The target is the ChrB C-terminal domain-containing protein.

Target sequence: MKWVTRLYVHVDRTACPWLIKRFVDPKAEFLFVLVEKIEETVKKEKAIPYDAPGVELGHHGGKCSFDAIVEKYKIKDTAVLELAKIVRAADTDTMEAAPEAAGLEAIMTGLGIVSKDDYETIAKASLVYDAFYTNCKLRLIREKYKAEIEKLDRKEQREFLRKKLME

Starting minibinder sequence: SMTPKEELERLERKYKAAKKAGDKKAGEIARVKFRDLIERNRYAVMPEADRRILRASHAGDVGADELLALGRKFLL

Predicted starting complex, target first:
């Protein structure tokens, strides 16, 4: 499927391509256009719009477009749900809601400046979101297996965590 | 080829026309355009307090009049 959003991606519009590609549509093709061209592009390219005025997959009730995609496609992955908190905090200026949010915002600001276009930005951002997603998984694993992990030395803990990530 | 100042002035005229016509969809498009114009031209260099206003606008907490005022502060 083709997916379309507004030019000059930042935070939510860098996170949504990662979410769509990994969890919704592995064959996703992304288009970036000026906001006034969204409706035309939807019709012409048969694209799915996100993070644009009046679209289903947009900001609603303090939630961002990442949240809307999670809800629409019924994504149950608990690490995605944890990542959604970070993305929302960074995108909606509720930085205190997640300690990673200020860092994510700073990274996306830097990527936006150094990238040639939005395609380069989302390509570089995918590594950042893969890393945050993995860290969210680690946090959940450490919580779930706290008692087991407490009995292990540092080398054993590392191997235990790697084993659980692969499951 | 439009400068950010010229683009802001054009967007303001469109916004005022949309308000007068009661065109809520065109008004919301104008709000998003004000935000996007300021962000792509000044976000990385503006003071933190003003950056917070732009970020808050993504949650819908900042209207088009506030964003136009911010645009006038940084693009004119």
């Amino acid at each position: 499927m083709k997916w379309v959003t507004r030019l000059y991606v930042h935070v939510d519009r860098t996170a949504c391509p990662w979410l769509i590609k990994r969890f919704v549509d592995p064959k996703a093709e992304f288009l970036f256009v000026l906001v006034e061209k969204i409706e035309e592009t939807v019709k012409k390219e048969k694209a799915i719009p996100y993070d644009a005025p009046g679209v289903e997959l947009g900001h609603h009730g303090g939630k961002c477009s990442f949240d809307a995609i999670v809800e629409k496609y019924k994504i149950k992955d608990t690490a995605v749900l944890e990542l959604a908190k970070i993305v929302r905090a960074a995108d909606t200026d509720t930085m205190e809601a997640a300690p990673e949010a200020a860092g994510l915002e700073a990274i996306m600001t830097g990527l936006g400046i150094v990238s040639k276009d939005d395609y380069e930005t989302i390509a570089k951002a995918s590594l950042v979101y893969d890393a945050f997603y993995t860290n969210c998984k680690l946090r959940l694993i450490r919580e779930k297996y706290k008692a087991e992990i407490e009995k292990l030395d540092r080398k054993e803990q590392r191997e235990f965590l790697r084993k659980k990530l692969m499951e | 080829s439009m400068t950010p100042k010229e683009e802001l002035e054009r967007l303001e005229r469109k916004y005022k026309a949309a308000k007068k016509a009661g065109d809520k969809k065109a008004g919301e498009i104008a709000r998003v355009k004000f935000r996007d114009l300021i962000e792509r031209n000044r976000y990385a260099v503006m003071p933190e307090a003003d950056r917070r206003i732009l970020r808050a606008s993504h949650a819908g907490d900042v209207g088009a009049d506030e964003l136009l005022a911010l645009g006038r502060k940084f693009l004119l």

Nothing here was tested at the bench: the structures and all changes in binding are computed predictions.

## Design 1: Asp36Asn

The binder substitution Asp36Asn, in helix 2, was expected to give a weaker binder than the starting sequence, which remained the working design. Asparagine kept the approximate shape of aspartate while removing its negative charge. Neither sequence could be placed reliably on the target, so no contact could explain the difference.

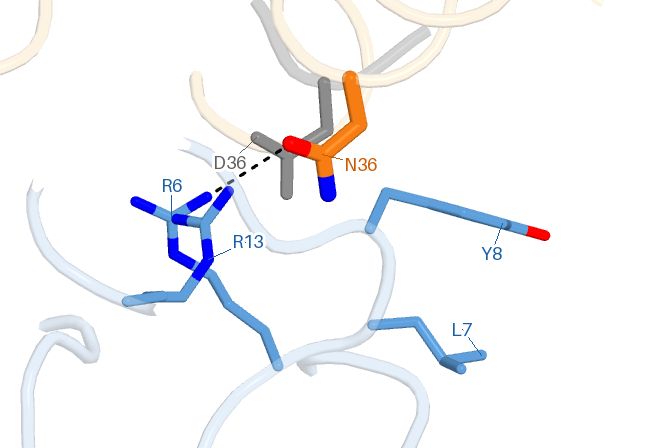
Asp36Asn near target Arg6, Leu7, Tyr8 and Arg13, with the old side chain in gray, the new one in orange and target residues in blue. In every panel, a dashed line is a polar contact in that particular model; some don't hold up in repeat predictions, and the text doesn't count them.

## Design 2: Arg35Tyr + Asp36Gln

With Arg35Tyr + Asp36Gln, the design was again expected to be a weaker binder, and the pair was dropped. Neighboring charged residues in helix 2 had both become neutral. The binding geometry stayed uncertain, and the cost could not be assigned to either substitution.

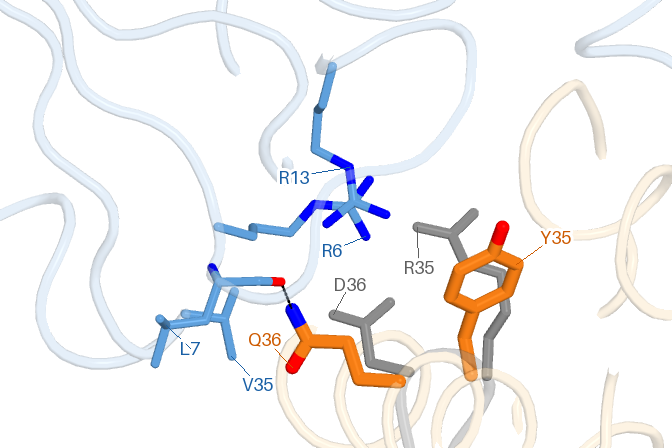
Arg35Tyr + Asp36Gln with target Arg6, Leu7, Arg13 and Val35.

## Design 3: Glu39Met

Glu39Met, also in helix 2, was expected to make a stronger binder and entered the working design. The complex now had a well-defined predicted arrangement, in which binder Met39 lay against target His10. Methionine is flexible and nonpolar, so it plausibly covered the histidine ring without the cost of stripping water from a carboxylate.

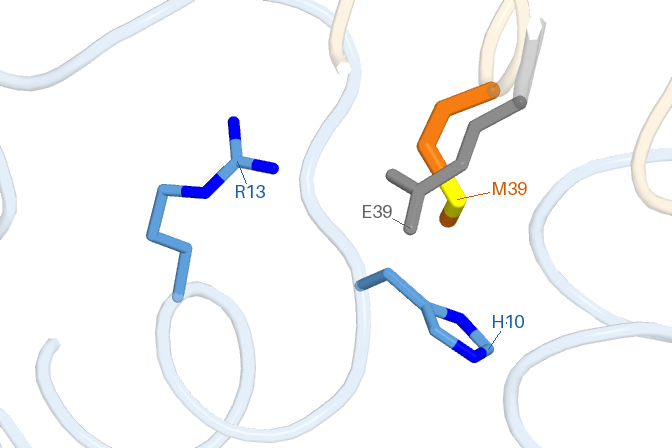
Glu39Met beside target His10 and Arg13.

## Design 4: Met39Glu + His58Lys

A weaker binder was expected from Met39Glu + His58Lys, and neither substitution was kept. Binder Glu39 still rested on target His10 and added a salt bridge to Arg13.

In helix 3, binder His58 had fitted against target Asp12, His59 and Asp91, with hydrogen bonds to Asp51 and Asp91. Lysine kept a backbone hydrogen bond to His59 and formed a salt bridge with Asp91, but no longer engaged Asp12 or Asp51. Packing was also lost between binder Tyr43 and target His10, and between binder Arg55 and target Glu105. Lysine's small charged tip may have served this acidic cluster poorly, although its effect was not isolated.

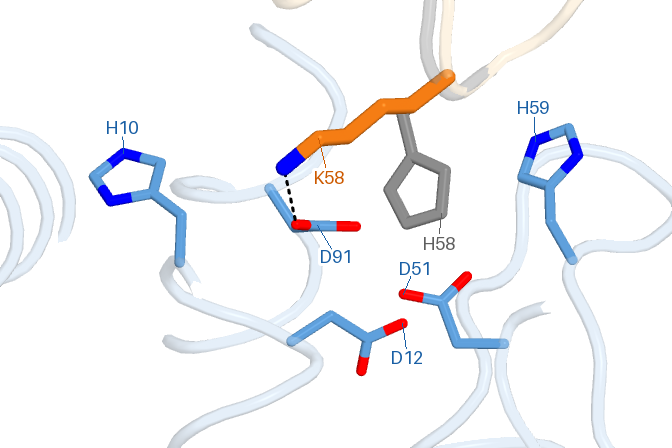
His58Lys among target His10, Asp12, Asp51, His59 and Asp91.

## Design 5: Ala59Ser

Ala59Ser, in helix 3, left the expected binding about the same, and alanine stayed. The binder's alanine had sat against target Thr92, whereas serine only grazed target His59. Binder Lys33 also lost its packing with target Glu36. The added hydroxyl found no hydrogen-bond partner on the target, which may be why it brought no benefit.

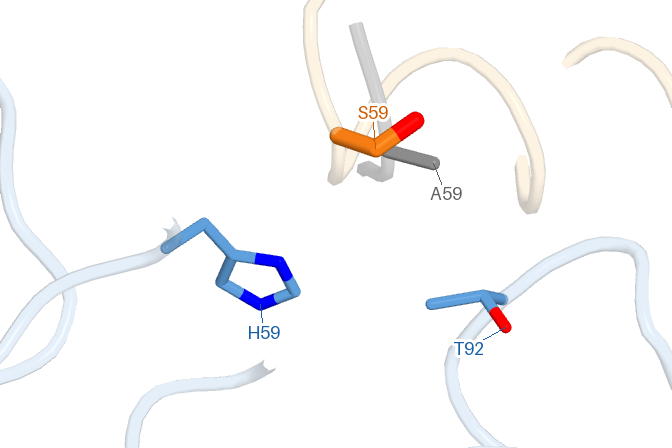
Ala59Ser next to target His59 and Thr92.

## Design 6: Gly60Asn

The Gly60Asn design was expected to bind about as well as the working design and was set aside. Neither residue at this loop position made lasting contact with the target. Elsewhere, binder Arg40 gained a hydrogen bond to target Tyr8, while binder Arg55 lost its salt bridge to target Glu105.

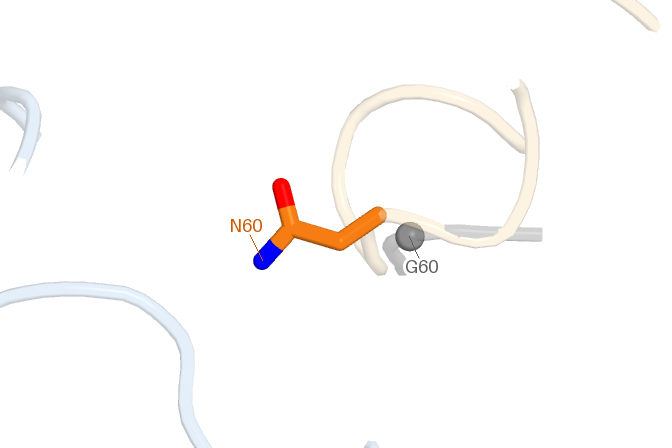
Gly60Asn, with no target residue near enough to be drawn.

## Design 7: His58Arg

His58Arg was expected to produce a stronger binder and was carried forward. Where histidine had offered packing and hydrogen bonds, binder Arg58 formed salt bridges with target Asp12, Asp51 and Asp91. It kept the backbone hydrogen bond to target His59, added further hydrogen bonding to that residue, and fitted against His59, Asp91 and Thr92.

Arginine's broad, positively charged guanidinium group can donate hydrogen bonds in several directions. That probably let it span a cluster of carboxylates that lysine had only partly engaged, and the attraction apparently outweighed the nearby positive charges of target Arg6 and Arg13.

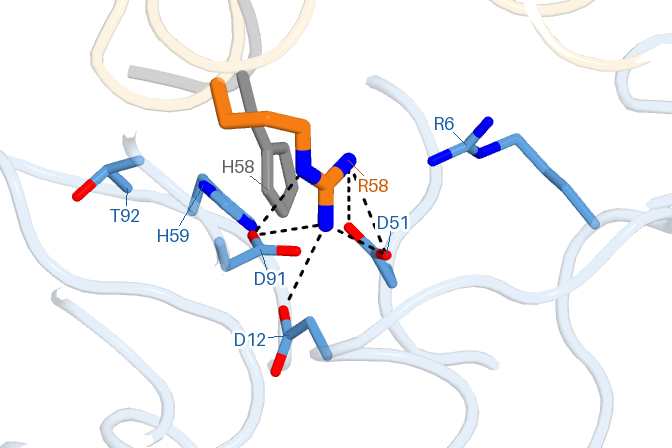
His58Arg among target Arg6, Asp12, Asp51, His59, Asp91 and Thr92.

## Design 8: Met39Glu

Made on its own, Met39Glu was expected to yield a far weaker binder, so methionine was retained. Binder Met39 had leaned on target His10, and with glutamate there the binder could no longer be positioned with confidence. Together with design 3, this suggested that a nonpolar side chain here helped to seat the whole interface. It also made glutamate a likely contributor to the loss in design 4, despite the salt bridge it had formed there.

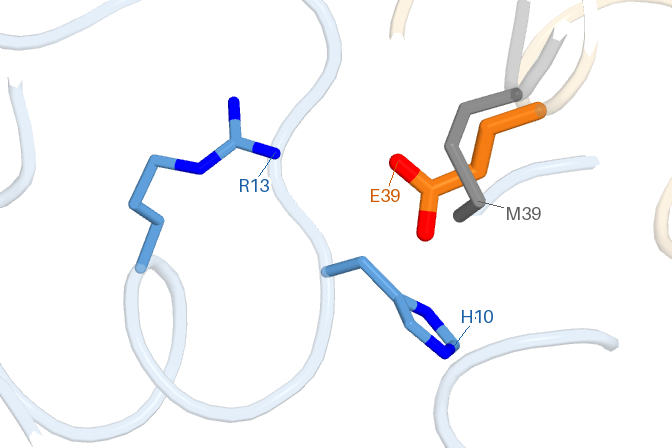
Met39Glu beside target His10 and Arg13.

## Design 9: Asp61Arg

A stronger binder was expected from the loop substitution Asp61Arg, which joined the working design. Aspartate had made no consistent contact, but the longer arginine reached the backbone of target Thr92 with a hydrogen bond. Reversing the charge may also have helped, since that threonine lies between the target's acidic Asp91 and Asp93.

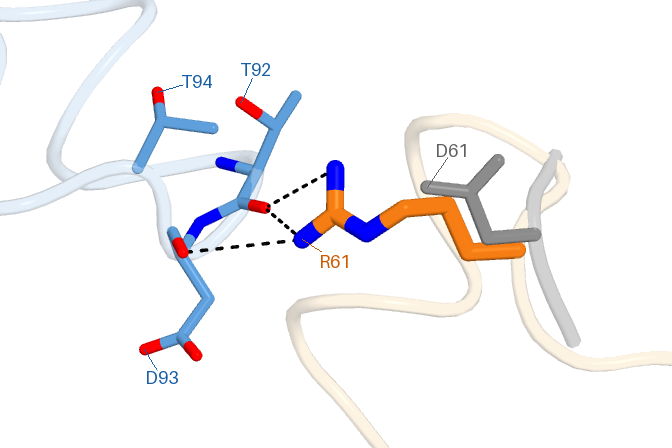
Asp61Arg with target Thr92, Asp93 and Thr94.

## Design 10: Lys33His

Expected binding was essentially unchanged by Lys33His, in helix 2, and the substitution was not adopted. Binder Lys33 had lain against target Val35 and Glu36 and formed a salt bridge with the latter. Histidine preserved the packing without the bridge. That ion pair therefore seemed to contribute little, as often happens when water competes for both charges.

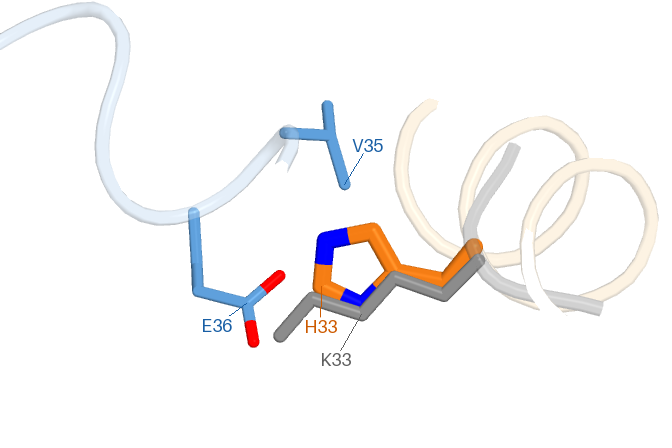
Lys33His next to target Val35 and Glu36.

## Design 11: Arg35His

The design carrying Arg35His was expected to be a stronger binder and became the working design. From helix 2, binder Arg35 had held a positive charge close to target Arg6. The shorter, mostly neutral histidine only brushed target Arg6 and Arg13, so relief of repulsion was the likeliest explanation. Binder Tyr43 also gained a hydrogen bond to target His10, although binder Glu48 came near the similarly charged target Glu105.

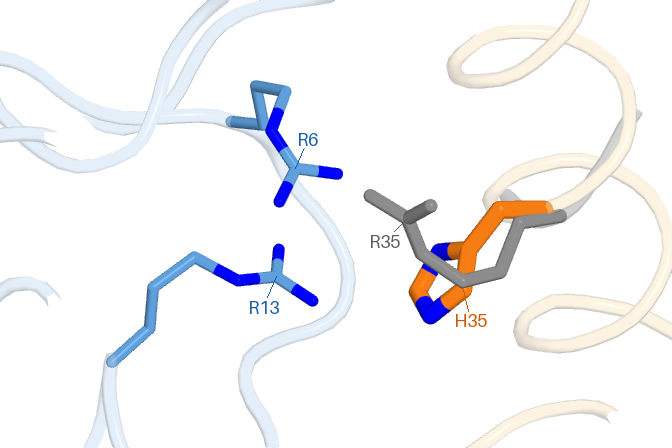
Arg35His near target Arg6 and Arg13.

## Design 12: Arg55Tyr

Arg55Tyr, in helix 3, was expected to make a much weaker binder and was rejected. Binder Arg55 had stretched along target Asp93, Met95 and Glu105, forming salt bridges with the acids. Tyrosine made hydrogen bonds to target His10 and Glu105 and also touched Asp91 and Asp93, but it had no charge to offer.

Nearby, binder Arg51 lost its salt bridge to target Glu105 and its hydrogen bond to Thr109. There were gains as well: binder Tyr43 met target Thr109, binder Arg61 paired with target Asp93, and binder Glu48 was no longer close to target Glu105. That these failed to compensate suggested that this acidic surface needed a positive side chain at position 55.

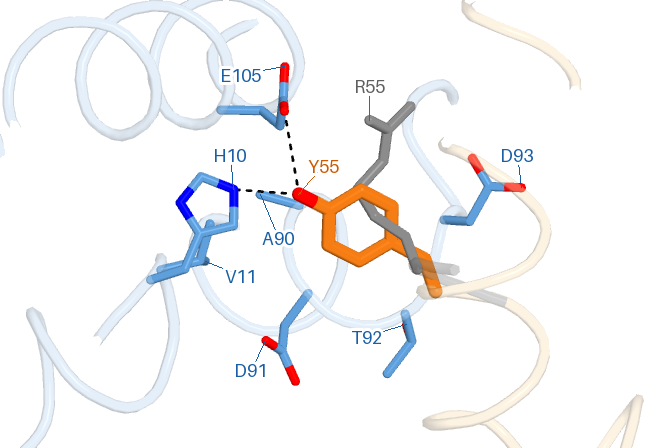
Arg55Tyr among target His10, Asp91, Thr92, Asp93 and Glu105.

## Design 13: Tyr43Arg

With Tyr43Arg in helix 2, a weaker binder was expected, and tyrosine was kept. Binder Tyr43 had rested on target His10 and made hydrogen bonds to His10 and Glu105. Arginine instead bonded to the backbone of target Val9 and lay against Thr109.

Other binder residues lost contacts too: Arg51 its hydrogen bond to target Thr109, Arg58 its packing with target Thr92, and Arg61 a hydrogen bond to the backbone of target Asp93. A rigid ring tipped with a hydroxyl seemed to suit this spot better than another flexible cation.

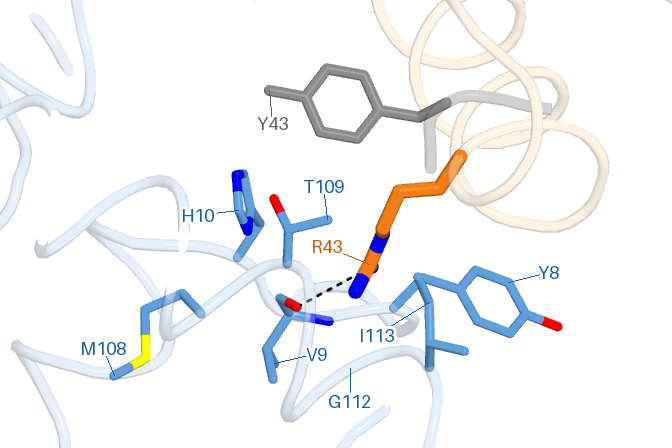
Tyr43Arg with target Tyr8, Val9, His10, Thr109 and Ile113.

## Design 14: Val32Phe + Lys33Ala

Val32Phe + Lys33Ala was expected to give a stronger binder, and both helix 2 substitutions were carried forward. Binder Val32 had contacted target Arg6, Val35 and Pro53, and phenylalanine extended this patch to Ala52. Binder Ala33 gave up lysine's contact with target Glu36 and scarcely reached Val35, while binder Arg10 and Lys14, in helix 1, formed salt bridges with Glu36.

Binder Glu7 came near that same acid, and binder Tyr43 lost its hydrogen bond to target His10, but the close approach of binder Glu48 to target Glu105 disappeared. Fuller nonpolar packing and the new ion pairs were both plausible sources of the gain, and neither substitution could be credited alone.

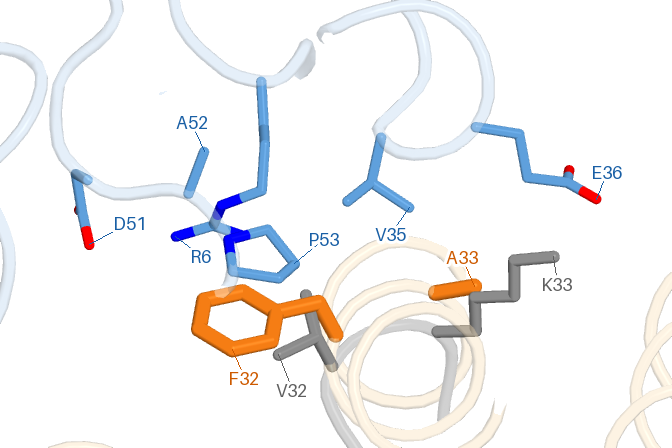
Val32Phe + Lys33Ala with target Arg6, Val35, Glu36, Ala52 and Pro53.

## Design 15: Phe32Tyr

Phe32Tyr was expected to make the binder neither stronger nor weaker, so phenylalanine remained. Both rings covered target Arg6, Val35, Ala52 and Pro53, suggesting that the hydroxyl added little. Binder Arg58 lost its salt bridges to target Asp12 and Asp91, along with its unfavorable proximity to Arg13. The contacts did not make clear why that shift mattered so little.

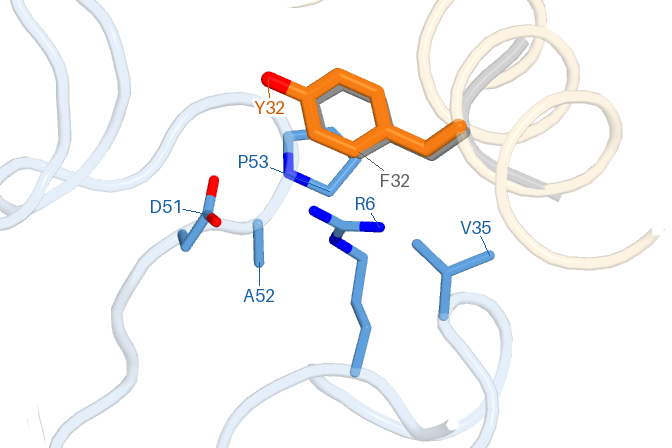
Phe32Tyr beside target Arg6, Val35, Asp51, Ala52 and Pro53.

## Design 16: Arg52Met

A binder of similar strength was expected from Arg52Met, in helix 3, and the working design stood. Either side chain lay against target Asp93 without a salt bridge, so charge seemed dispensable here. Binder Arg55 traded its bridge to target Asp93 for packing with Asp91 and Thr92, and binder Tyr43 settled against target Glu105. Binder Arg51 and Arg61 lost their hydrogen bonds to target Thr109 and Thr92, respectively.

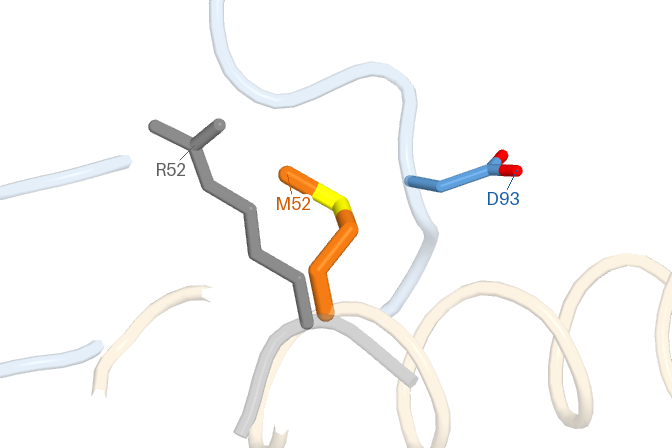
Arg52Met next to target Asp93.

## Design 17: Arg40Val

Arg40Val, in helix 2, made no appreciable difference to expected binding and was not kept. Valine touched target Tyr8 as arginine had, which suggested that the contact relied on the hydrocarbon part of the side chain. Among the accompanying shifts, binder Arg58 gained a hydrogen bond to the backbone of target Asp91, and binder Arg51 lost its bond to target Thr109.

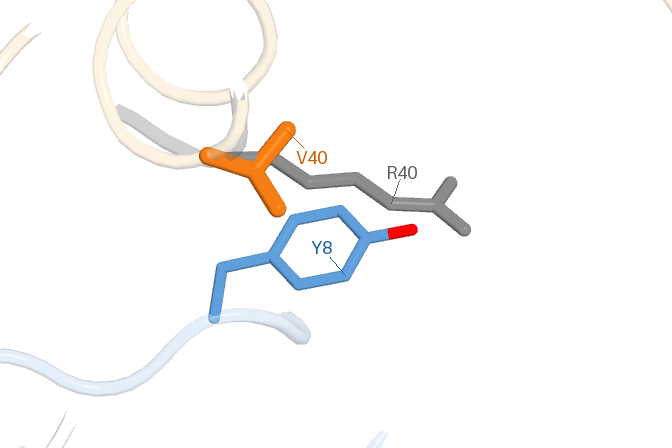
Arg40Val beside target Tyr8.

## Design 18: Ala33Glu + His35Ser

The Ala33Glu + His35Ser design was expected to be a weaker binder and was discarded. Binder Glu33 restored packing with target Val35 and Glu36, but placed a negative charge beside the latter. Binder Ser35 lacked even histidine's light touch on target Arg6 and Arg13.

Further along helix 2, Lys25 lost its salt bridge to target Glu39 and Ile29 left target Glu36 and Pro53, although binder Glu28 now met Pro53. Repulsion at position 33 may have disturbed this end of the helix, but the serine could also have contributed.

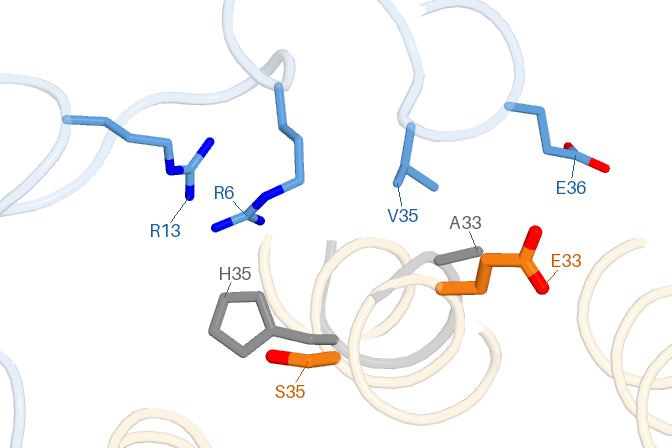
Ala33Glu + His35Ser with target Arg6, Arg13, Val35 and Glu36.

## What the predictions favored

Design 14 was the best overall and was expected to be a far stronger binder than the start. It carried Val32Phe + Lys33Ala + Arg35His + Glu39Met + His58Arg + Asp61Arg, and its interface was predicted with confidence.

Final sequence: SMTPKEELERLERKYKAAKKAGDKKAGEIARFAFHDLIMRNRYAVMPEADRRILRASRAGRVGADELLALGRKFLL

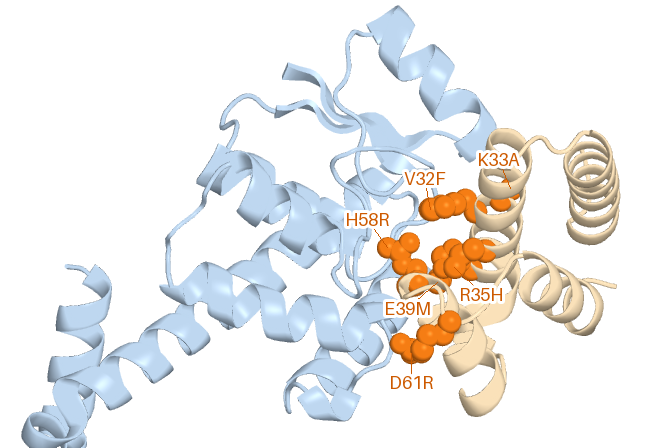
The final complex, with the target in pale blue, the binder in pale orange and side chains that differ from the start as orange spheres.

Along binder helix 3 and the following loop, the predictions favored arginine facing the target's acids. Arg58 engaged target Asp12, Asp51 and Asp91, Arg55 bridged target Asp93 and Glu105, Arg51 also paired with Glu105, and Arg61 reached the backbone of target Thr92.

Along helix 2, they favored nonpolar and aromatic packing: methionine at 39 against target Tyr8 and His10, and tyrosine at 43 between target His10 and Glu105. An aromatic ring at 32, tested only alongside alanine at 33, suited the patch around target Val35 and Pro53. Near target Arg6, the preferred residues were a mostly neutral histidine at 35 and aspartate at 36, which formed a salt bridge with that arginine in the final complex.

Binder positions 40, 52, 59 and 60 tolerated the substitutions tried without predicted gain. The predictions argued most strongly against glutamate at 39 and against exchanging the charge at 55 for tyrosine. They also disfavored arginine at 35 or 43, asparagine at 36 and, less certainly, an acid at 33 beside target Glu36.